# DUF503 domain-containing protein (Planctomycetota): minibinder interface notes

## The covered surface

The binder covers a face of the target built almost entirely from β-strands. V3, V5 and R7 lie on one stretch, S39 to D44 on another, T53 to V59 on a third, and E89, E91 and L93 near the C-terminus. The surface is largely greasy, with acidic residues at E42, D44, E89 and E91 and a positive charge at R7. Structures and outcomes alike were computed by a model, not measured, so whether any of these designs really binds is unknown.

Target: MVVGVLRIRLGVFEALSLKDKRRVVKSLKDRLAARHNISIAEVDDLDHRQAATLAMAMVANQARYVEGALSKIVDEVRATASASLLDYEIELL

The binder is an 87-residue helical minibinder. In the starting model, helix 2 supplied W45, T46, T47, L49, L52 and A53, helix 3 supplied T60, A63, F64, R66 and R67, and R44 sat in the loop just before helix 2.

Starting binder: SALTLREAKERLARRLRRAMRRDGDPRSPAETLRSADGERRPIRWTTLLGILAALSNPETLRAFGRRFGVRSDDPAEIAEEIAERLE

Predicted complex (target, then binder):
């Protein structure tokens, strides 16, 4: 059994307010939770008007599966038009 | 005395956020977690974030519990034990 963690940091550079940033981030968070078997939360930059940090965790039996699944999420985030991926980190436990 | 699940998760969340604070004291790479054998071992900042994300899902929280050698499958007990080991 393997636990995988993905942290992403996002830029929401078109956001005009904290409320606008939170709406964009919530939409992305909800989409990722709906499409992937993950636990996800906004974990930092909560009051930043144009940035957000999300963390995701998943559990599976094989490290290769977890690494591939988290890498696919990174690719989906990178392709998202409403936010820019600034950096990320994947950790397998 | 045992906490409710909500109380245990709130306590753990507060401890995790304290560990991640940056008020003139950058997040320490020396944050540690006491293992089942009693030794303190470094815990990565990314792992702390993962535990915070896991609070919304009992299965994921149980997986972290097993990873850290917590003997219970009860999410409230797991959260209490992890918070205690961060102390």
């Amino acid at each position: 059994m393997v636990v995988g963690v993905l942290r992403i940091r996002l830029g929401v550079f078109e956001a005009l307010s904290l409320k606008d940033k939170r709406r964009v981030v919530k939409s992305l968070k909800d989409r990722l939770a709906a499409r992937h078997n993950i636990s996800i939360a906004e974990v930092d930059d909560l009051d930043h008007r144009q940035a957000a940090t999300l963390a995701m965790a998943m559990v599976a039996n094989q490290a290769r599966y977890v690494e591939g699944a988290l890498s696919k999420i990174v690719d989906e985030v990178r392709a998202t038009a409403s936010a820019s991926l600034l950096d990320y980190e994947i950790e397998l436990l | 005395s045992a906490l409710t699940l909500r109380e245990a998760k709130e306590r753990l969340a507060r401890r995790l956020r304290r560990a991640m604070r940056r008020d003139g004291d950058p997040r320490s790479p020396a944050e540690t977690l006491r293992s089942a054998d009693g030794e303190r071992r470094p815990i990565r900042w990314t792992t702390l974030l993962g535990i915070l994300a896991a609070l919304s899902n009992p299965e994921t929280l149980r997986a972290f519990g097993r990873r850290f050698g917590v003997r219970s499958d009860d999410p409230a007990e797991i959260a209490e034990e992890i918070a205690e080991r961060l102390e």

Each mutant below was built on the reference, meaning the best design so far, and was compared with it.

## The binder's loops: positions 44 and 28

The first mutant carried R44→S. Its predicted grip on the target was tighter than before, and it became the reference. R44 had formed salt bridges with the target's E89 and E91. S44 kept only a hydrogen bond to E91, while A53 of the binder picked up a contact with the target's I40. Losing two charge pairs would not normally be expected to help, so the contacts do not explain the gain. They show only that a small polar side chain was enough here.

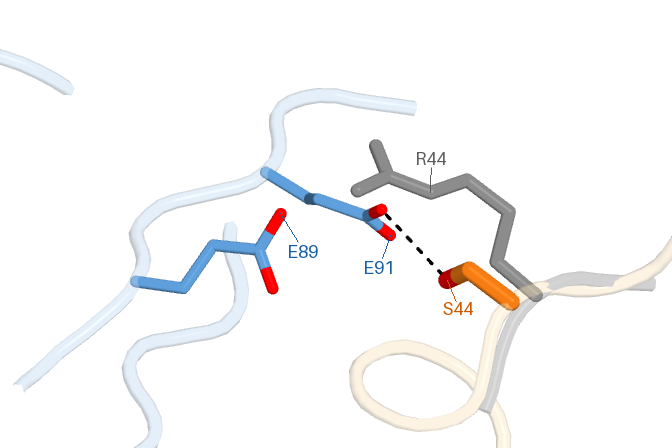
Close-up of R44→S, with the old side chain in gray, the new one in orange and the target's E89 and E91 in blue. Dashes in these pictures mark polar contacts in a single prediction; the text follows the consensus of the predictions, so the two can differ.

Next came S28→A, in a loop of the binder. Relative to the reference, predicted binding deteriorated, and the reference stayed as it was. Neither the serine nor the alanine had a steady contact with the target, so the interface offers no reason for the loss.

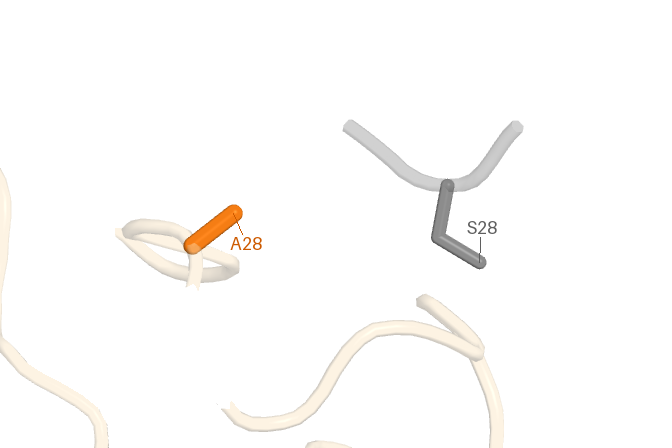
Close-up of S28→A, with the old binder laid onto the new pose and no target residue close enough to be drawn.

## Helices 2 and 3 over the central strands

The mutant A63→S/F64→P changed two neighbors on helix 3. It lost a large amount of predicted affinity and was not carried forward. In the reference, A63 rested on the target's V59, and F64 lay against V3, A57 and L93. The mutant's placement was too uncertain for its contacts to be read. Proline is a poor fit within a helix and lacks phenylalanine's aromatic ring, which may have contributed, but the two mutations were not separated.

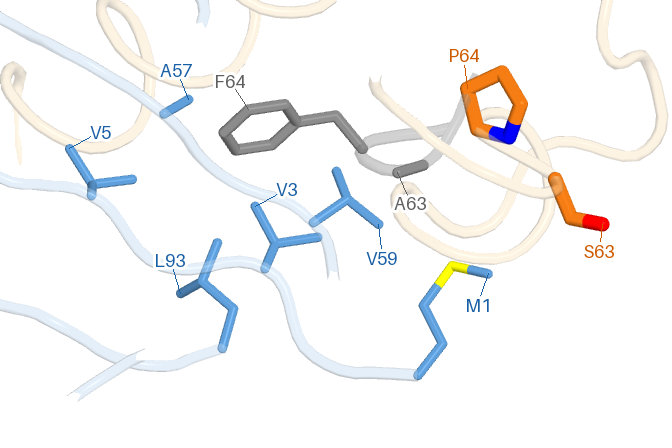
Close-up of A63→S/F64→P, with the variant laid onto the earlier design's pose and the target's M1, V3, V5, A57, V59 and L93 drawn.

A54→I, on helix 2, was tested alone. For the binder in complex with the target, it was predicted to be a strongly affinity-reducing change, and the reference stood. A54 had only grazed the target's S39, and the model could not place the isoleucine mutant reliably. The likely problem was bulk, since isoleucine is much larger than alanine.

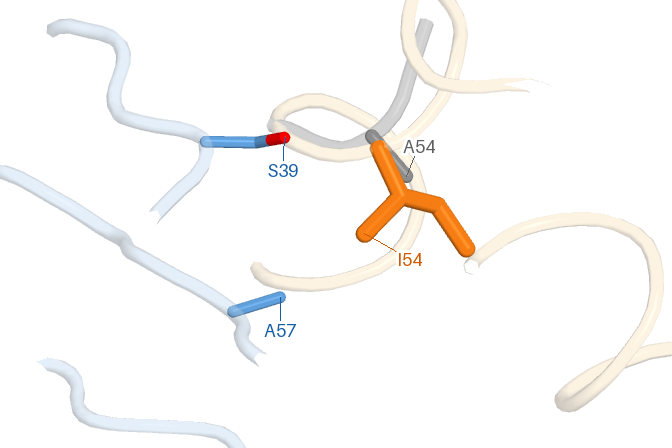
Close-up of A54→I, with the target's S39 and A57 drawn.

L49→A/E87→R paired a helix 2 position with one near the binder's C-terminus. Bearing both mutations, the binder was predicted to bind the target more strongly, and it became the new reference. L49 had touched the target's R7 and V43, whereas A49 kept only V43. Around it, W45 gained contacts with V43 and D44, and M20 gained one with V43. The smaller side chain may have left these neighbors more room. Residue 87 had no steady target contact before or after, but the pair was never split, so the credit remains shared.

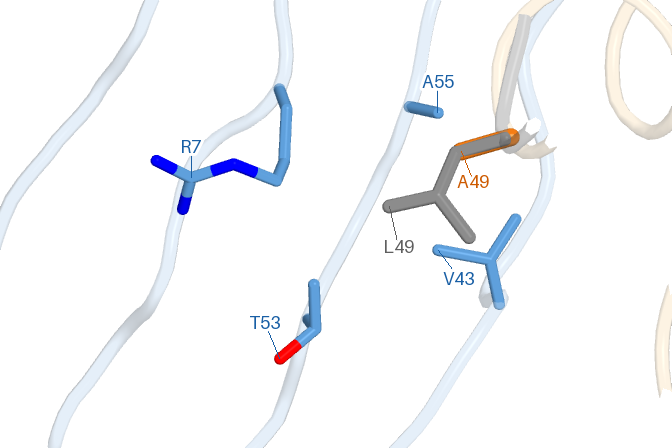
Close-up of L49→A, with the target's R7, V43, T53 and A55 drawn.

A49→R/F64→M followed on that background. What it produced, where the target is concerned, was much weaker predicted binding, and the reference was kept. R49 formed a salt bridge with the target's D44 but also brought its positive charge close to R7, which carries the same charge. W45 lost its contacts with R7, V43 and D44. M64 still reached V3 and L93, as F64 had. Repulsion from R7 and the displaced tryptophan are plausible causes, though the methionine cannot be cleared.

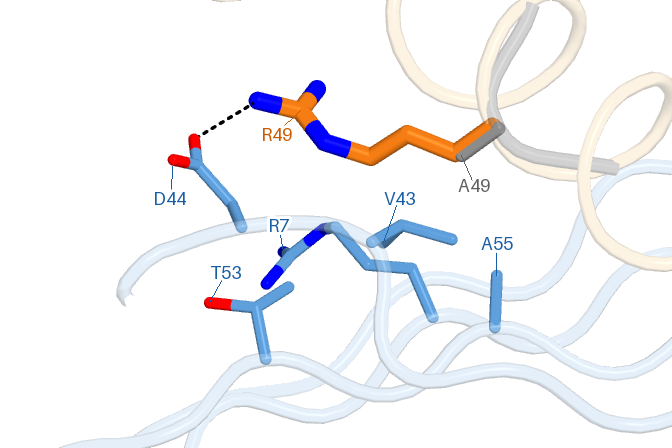
Close-up of A49→R, with the target's R7, V43, D44, T53 and A55 drawn.

With A54→W/F64→L, the predicted grip on the target was far looser than before, so this mutant was dropped. W54 made many new contacts, touching the target's V3, S39, A57 and M58 and hydrogen-bonding to the backbone of A57. L64, however, had no steady contact where F64 had met V3 and L93, and A63 lost V59. The tryptophan's gains probably came at the expense of helix 3's contacts, but the double change leaves the blame undivided.

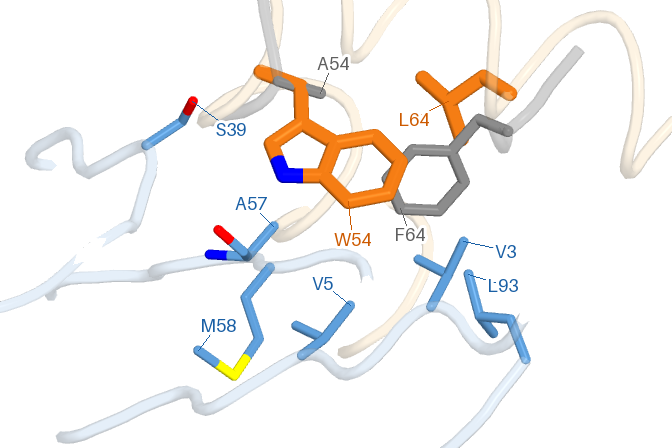
Close-up of A54→W/F64→L, with the target's V3, V5, S39, A57, M58 and L93 drawn.

## Helix 1 beside V43 and D44

R17→K/M20→W altered two helix 1 positions. Predicted binding deteriorated relative to the reference, which was retained. R17 had hydrogen-bonded through its side chain to the backbone of the target's V43, and K17 made no steady contact. W20 kept V43 and added packing and a hydrogen bond to D44, but W45 lost its own contacts with both residues. The large new ring may simply have taken the place of the old one.

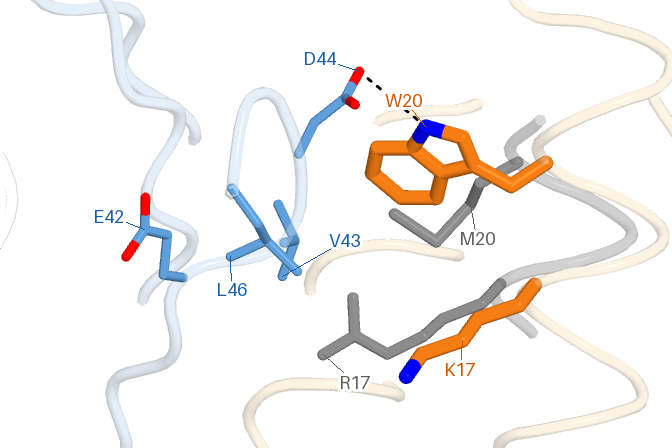
Close-up of R17→K/M20→W, with the target's E42, V43, D44 and L46 drawn.

M20→R/A49→L put a charge on helix 1 and restored the original leucine on helix 2. The mutant was predicted to lose affinity, and the reference did not change. R20 exchanged M20's contact with the target's V43 for a salt bridge to D44. L49 touched R7 as well as V43, while W45 gave up V43, D44 and T53. The new charge pair apparently did not make up for the tryptophan's losses, though either mutation could have caused them.

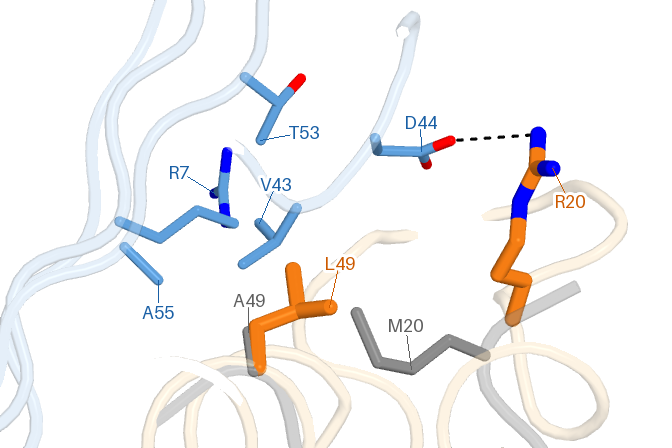
Close-up of M20→R/A49→L, with the target's R7, V43, D44, T53 and A55 drawn.

## The contact core of helices 2 and 3

G50→E/T60→V was, for the binder in complex with the target, a strongly affinity-reducing change by prediction. The reference held. G50 had lightly touched the target's V5, A55 and A57, and T60 had rested on V59. No dependable placement emerged for the mutant. A bulky, charged glutamate would be expected to suit those greasy neighbors poorly, but the valine was never tested separately.

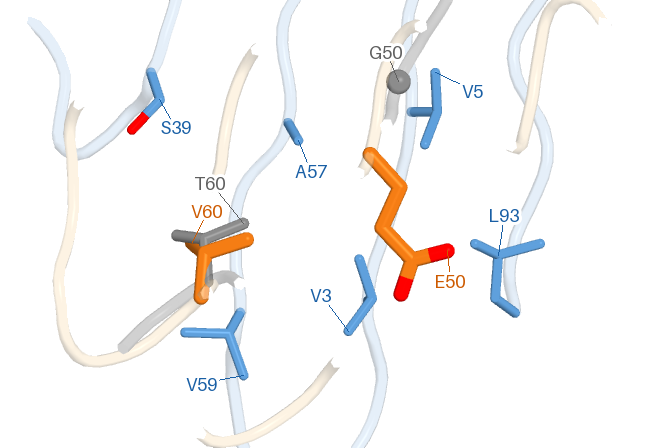
Close-up of G50→E/T60→V, with the target's V3, V5, S39, A57, V59 and L93 drawn.

Bearing T46→K/A63→V, the binder was predicted to bind the target much less strongly, and the mutant was set aside. T46 had packed against the target's V5 and E91 and hydrogen-bonded to R7 and E89. K46 formed salt bridges with E89 and E91 but lost V5 and R7. Elsewhere, S44 lost its hydrogen bond to E91, and W45 lost D44 and T53. V63 still met V59, as A63 had. Charge pairing alone was seemingly not a fair exchange for threonine's mixed contacts, with the valine's share unknown.

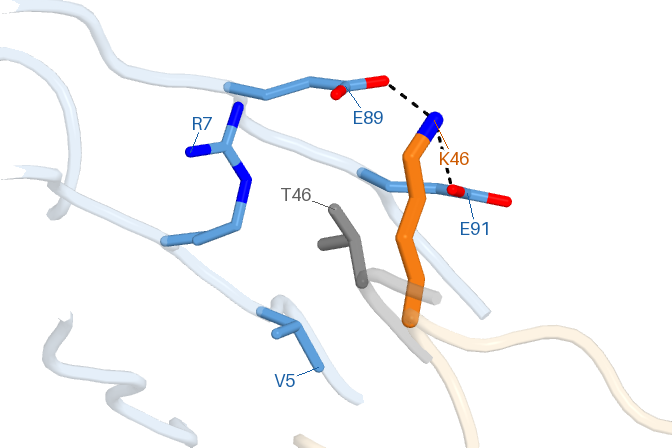
Close-up of T46→K, with the target's V5, R7, E89 and E91 drawn.

What G50→W/A53→T produced, where the target is concerned, was much weaker predicted binding, so the reference remained. A53 had packed against the target's I40 and A55, next to the slight contacts of G50. The mutant's pose could not be trusted. Both replacements were larger than the originals, and tryptophan for glycine is an extreme increase, so crowding is a reasonable inference for the pair.

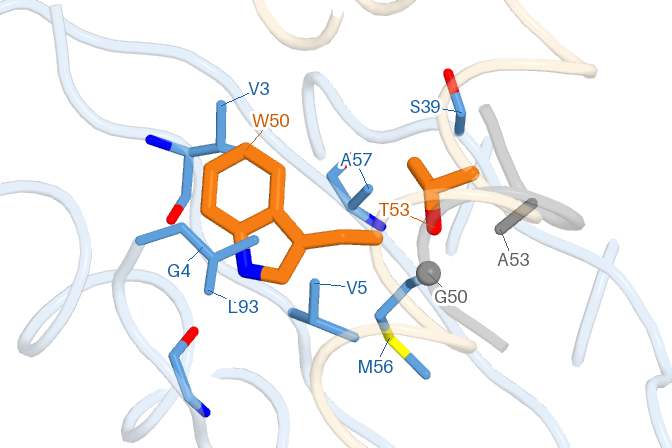
Close-up of G50→W/A53→T, with the variant laid onto the earlier design's pose and the target's V3, G4, V5, S39, M56, A57, E91 and L93 drawn.

A53→R/F64→Y gave a predicted grip far looser than before and was not adopted. It replaced A53, which had met the target's I40 and A55, and F64, which had met V3 and L93. Again no reliable pose was available. A long, charged arginine is a poor match for I40 and A55, and tyrosine adds a polar group to the phenylalanine ring, but the two effects cannot be told apart.

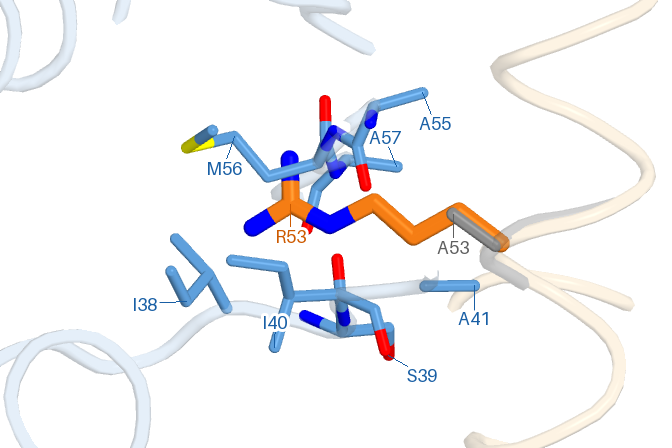
Close-up of A53→R, with the variant laid onto the earlier design's pose and the target's I38, S39, I40, A41, A55, M56 and A57 drawn.

A54→Y was a single mutation. Relative to the reference, predicted binding deteriorated sharply, and the reference stayed in place. The alanine's slight contact with the target's S39 gave way to a mutant whose position was unclear. As with isoleucine, the added size probably did not fit.

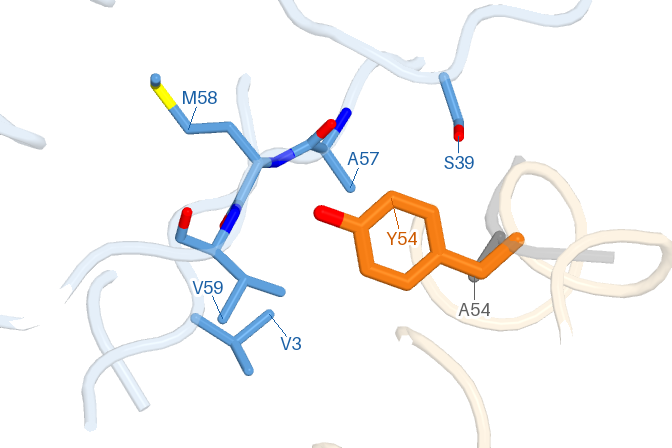
Close-up of A54→Y, with the target's V3, S39, A57, M58 and V59 drawn.

M20→I/T60→I placed isoleucine on helix 1 and helix 3. The mutant was predicted to keep its affinity, coming out about level with the reference, which was retained. I20 held the target's V43 and added D44. I60 left V59 for S39 and A57, while the binder's E59 picked up V59. Greasy contacts were largely exchanged rather than lost, which fits the nearly neutral result.

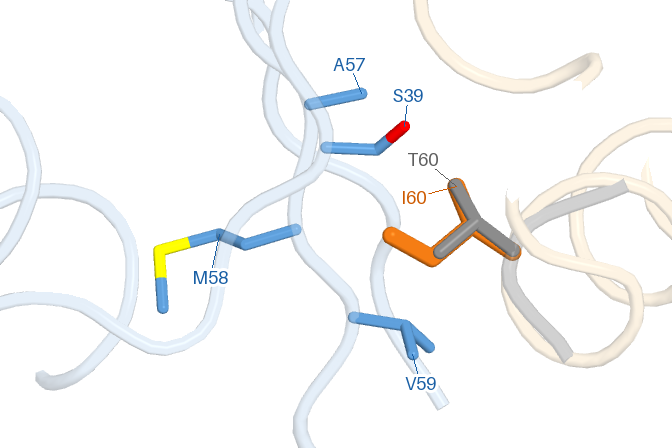
Close-up of T60→I, with the target's S39, A57, M58 and V59 drawn.

A53→Y, tested alone, was predicted to be a strongly affinity-reducing change for the binder in complex with the target. The reference was unchanged. The alanine had packed against the target's I40 and A55, and the tyrosine mutant had no trustworthy pose. The large ring was probably too big for the site.

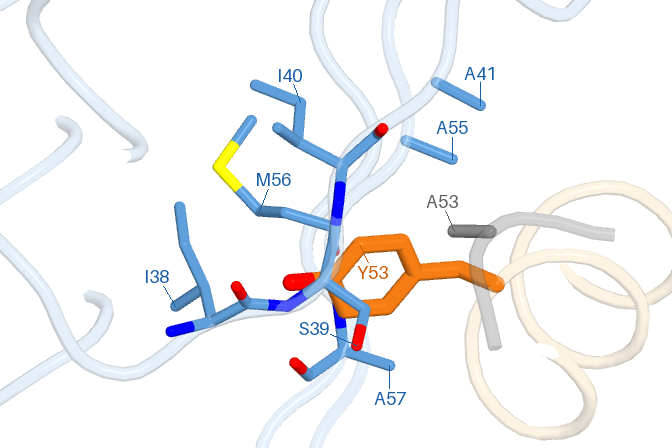
Close-up of A53→Y, with the variant laid onto the earlier design's pose and the target's I38, S39, I40, A41, A55, M56 and A57 drawn.

## Positions 17 and 59

Bearing R17→L, the binder was predicted to bind the target much less strongly, and the mutation was rejected. R17's side chain had hydrogen-bonded to the backbone of the target's V43. Leucine cannot form such a bond and only brushed V43, so the lost bond is the likeliest reason.

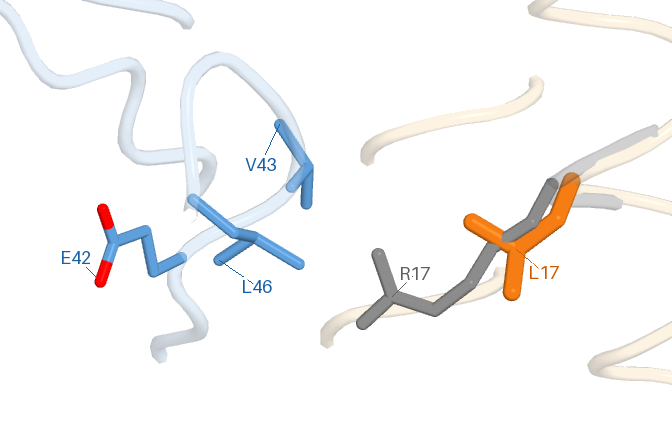
Close-up of R17→L, with the target's E42, V43 and L46 drawn.

What E59→D produced, where the target is concerned, was essentially unaltered predicted binding, so the reference was not replaced. E59 had only skimmed the target's V59, and D59 had no steady contact. Both side chains are acidic and little contact was at stake, which fits the result.

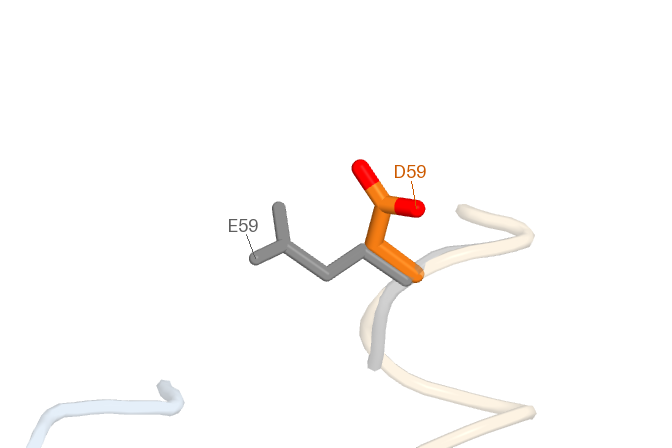
Close-up of E59→D, with no target residue close enough to be drawn.

## The resulting design

The overall best was the reference set by L49→A/E87→R on top of R44→S. It differs from the start at those three positions and was predicted to bind far better.

Final binder: SALTLREAKERLARRLRRAMRRDGDPRSPAETLRSADGERRPISWTTLAGILAALSNPETLRAFGRRFGVRSDDPAEIAEEIAERLR

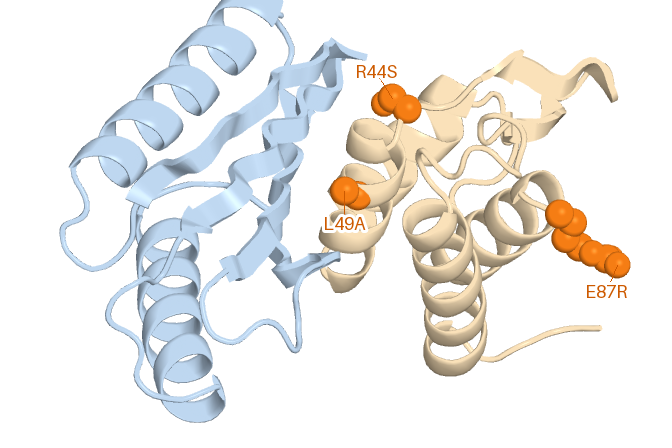
The whole final complex, with the target in pale blue, the binder in pale orange and the side chains that differ from the start as orange spheres.

## What this target wants from a binder

The predictions favor a close-fitting helix 2. Position 53, against the target's I40 and A55, and position 54, near S39, favor alanine. Tyrosine at 53, and isoleucine or tyrosine at 54, were each strongly unfavorable alone. Glycine at 50 also looks worth keeping, although its replacements were tested only in pairs.

W45 should be free to spread over R7, V43, D44 and T53. Alanine at 49 went along with that broader contact, and leucine or arginine there with a narrower one, but position 49 was never changed alone. T46 appears to suit its mixed surroundings of V5, R7, E89 and E91 better than lysine, with the same reservation.

On helix 3, F64 is the aromatic anchor against V3 and L93. Proline, methionine, leucine and tyrosine all appeared in weaker mutants, each time with a second mutation. Position 60 may tolerate a greasy side chain, since isoleucine was roughly neutral in a pair, while valine's poor result came alongside a change at G50.

On helix 1, R17 should stay for its bond to the backbone of V43. Leucine was clearly unfavorable, and lysine appeared in a weaker pair. Position 20 seems to accept methionine or isoleucine, whereas tryptophan and arginine came with losses at W45.

Charge deserves caution. Serine at 44 was favored over an arginine that paired with E89 and E91, and new salt bridges at 20, 46 and 49 all occurred in weaker mutants. What to avoid, then, is bulk at 50, 53 and 54, and charge pairs gained at the cost of close packing.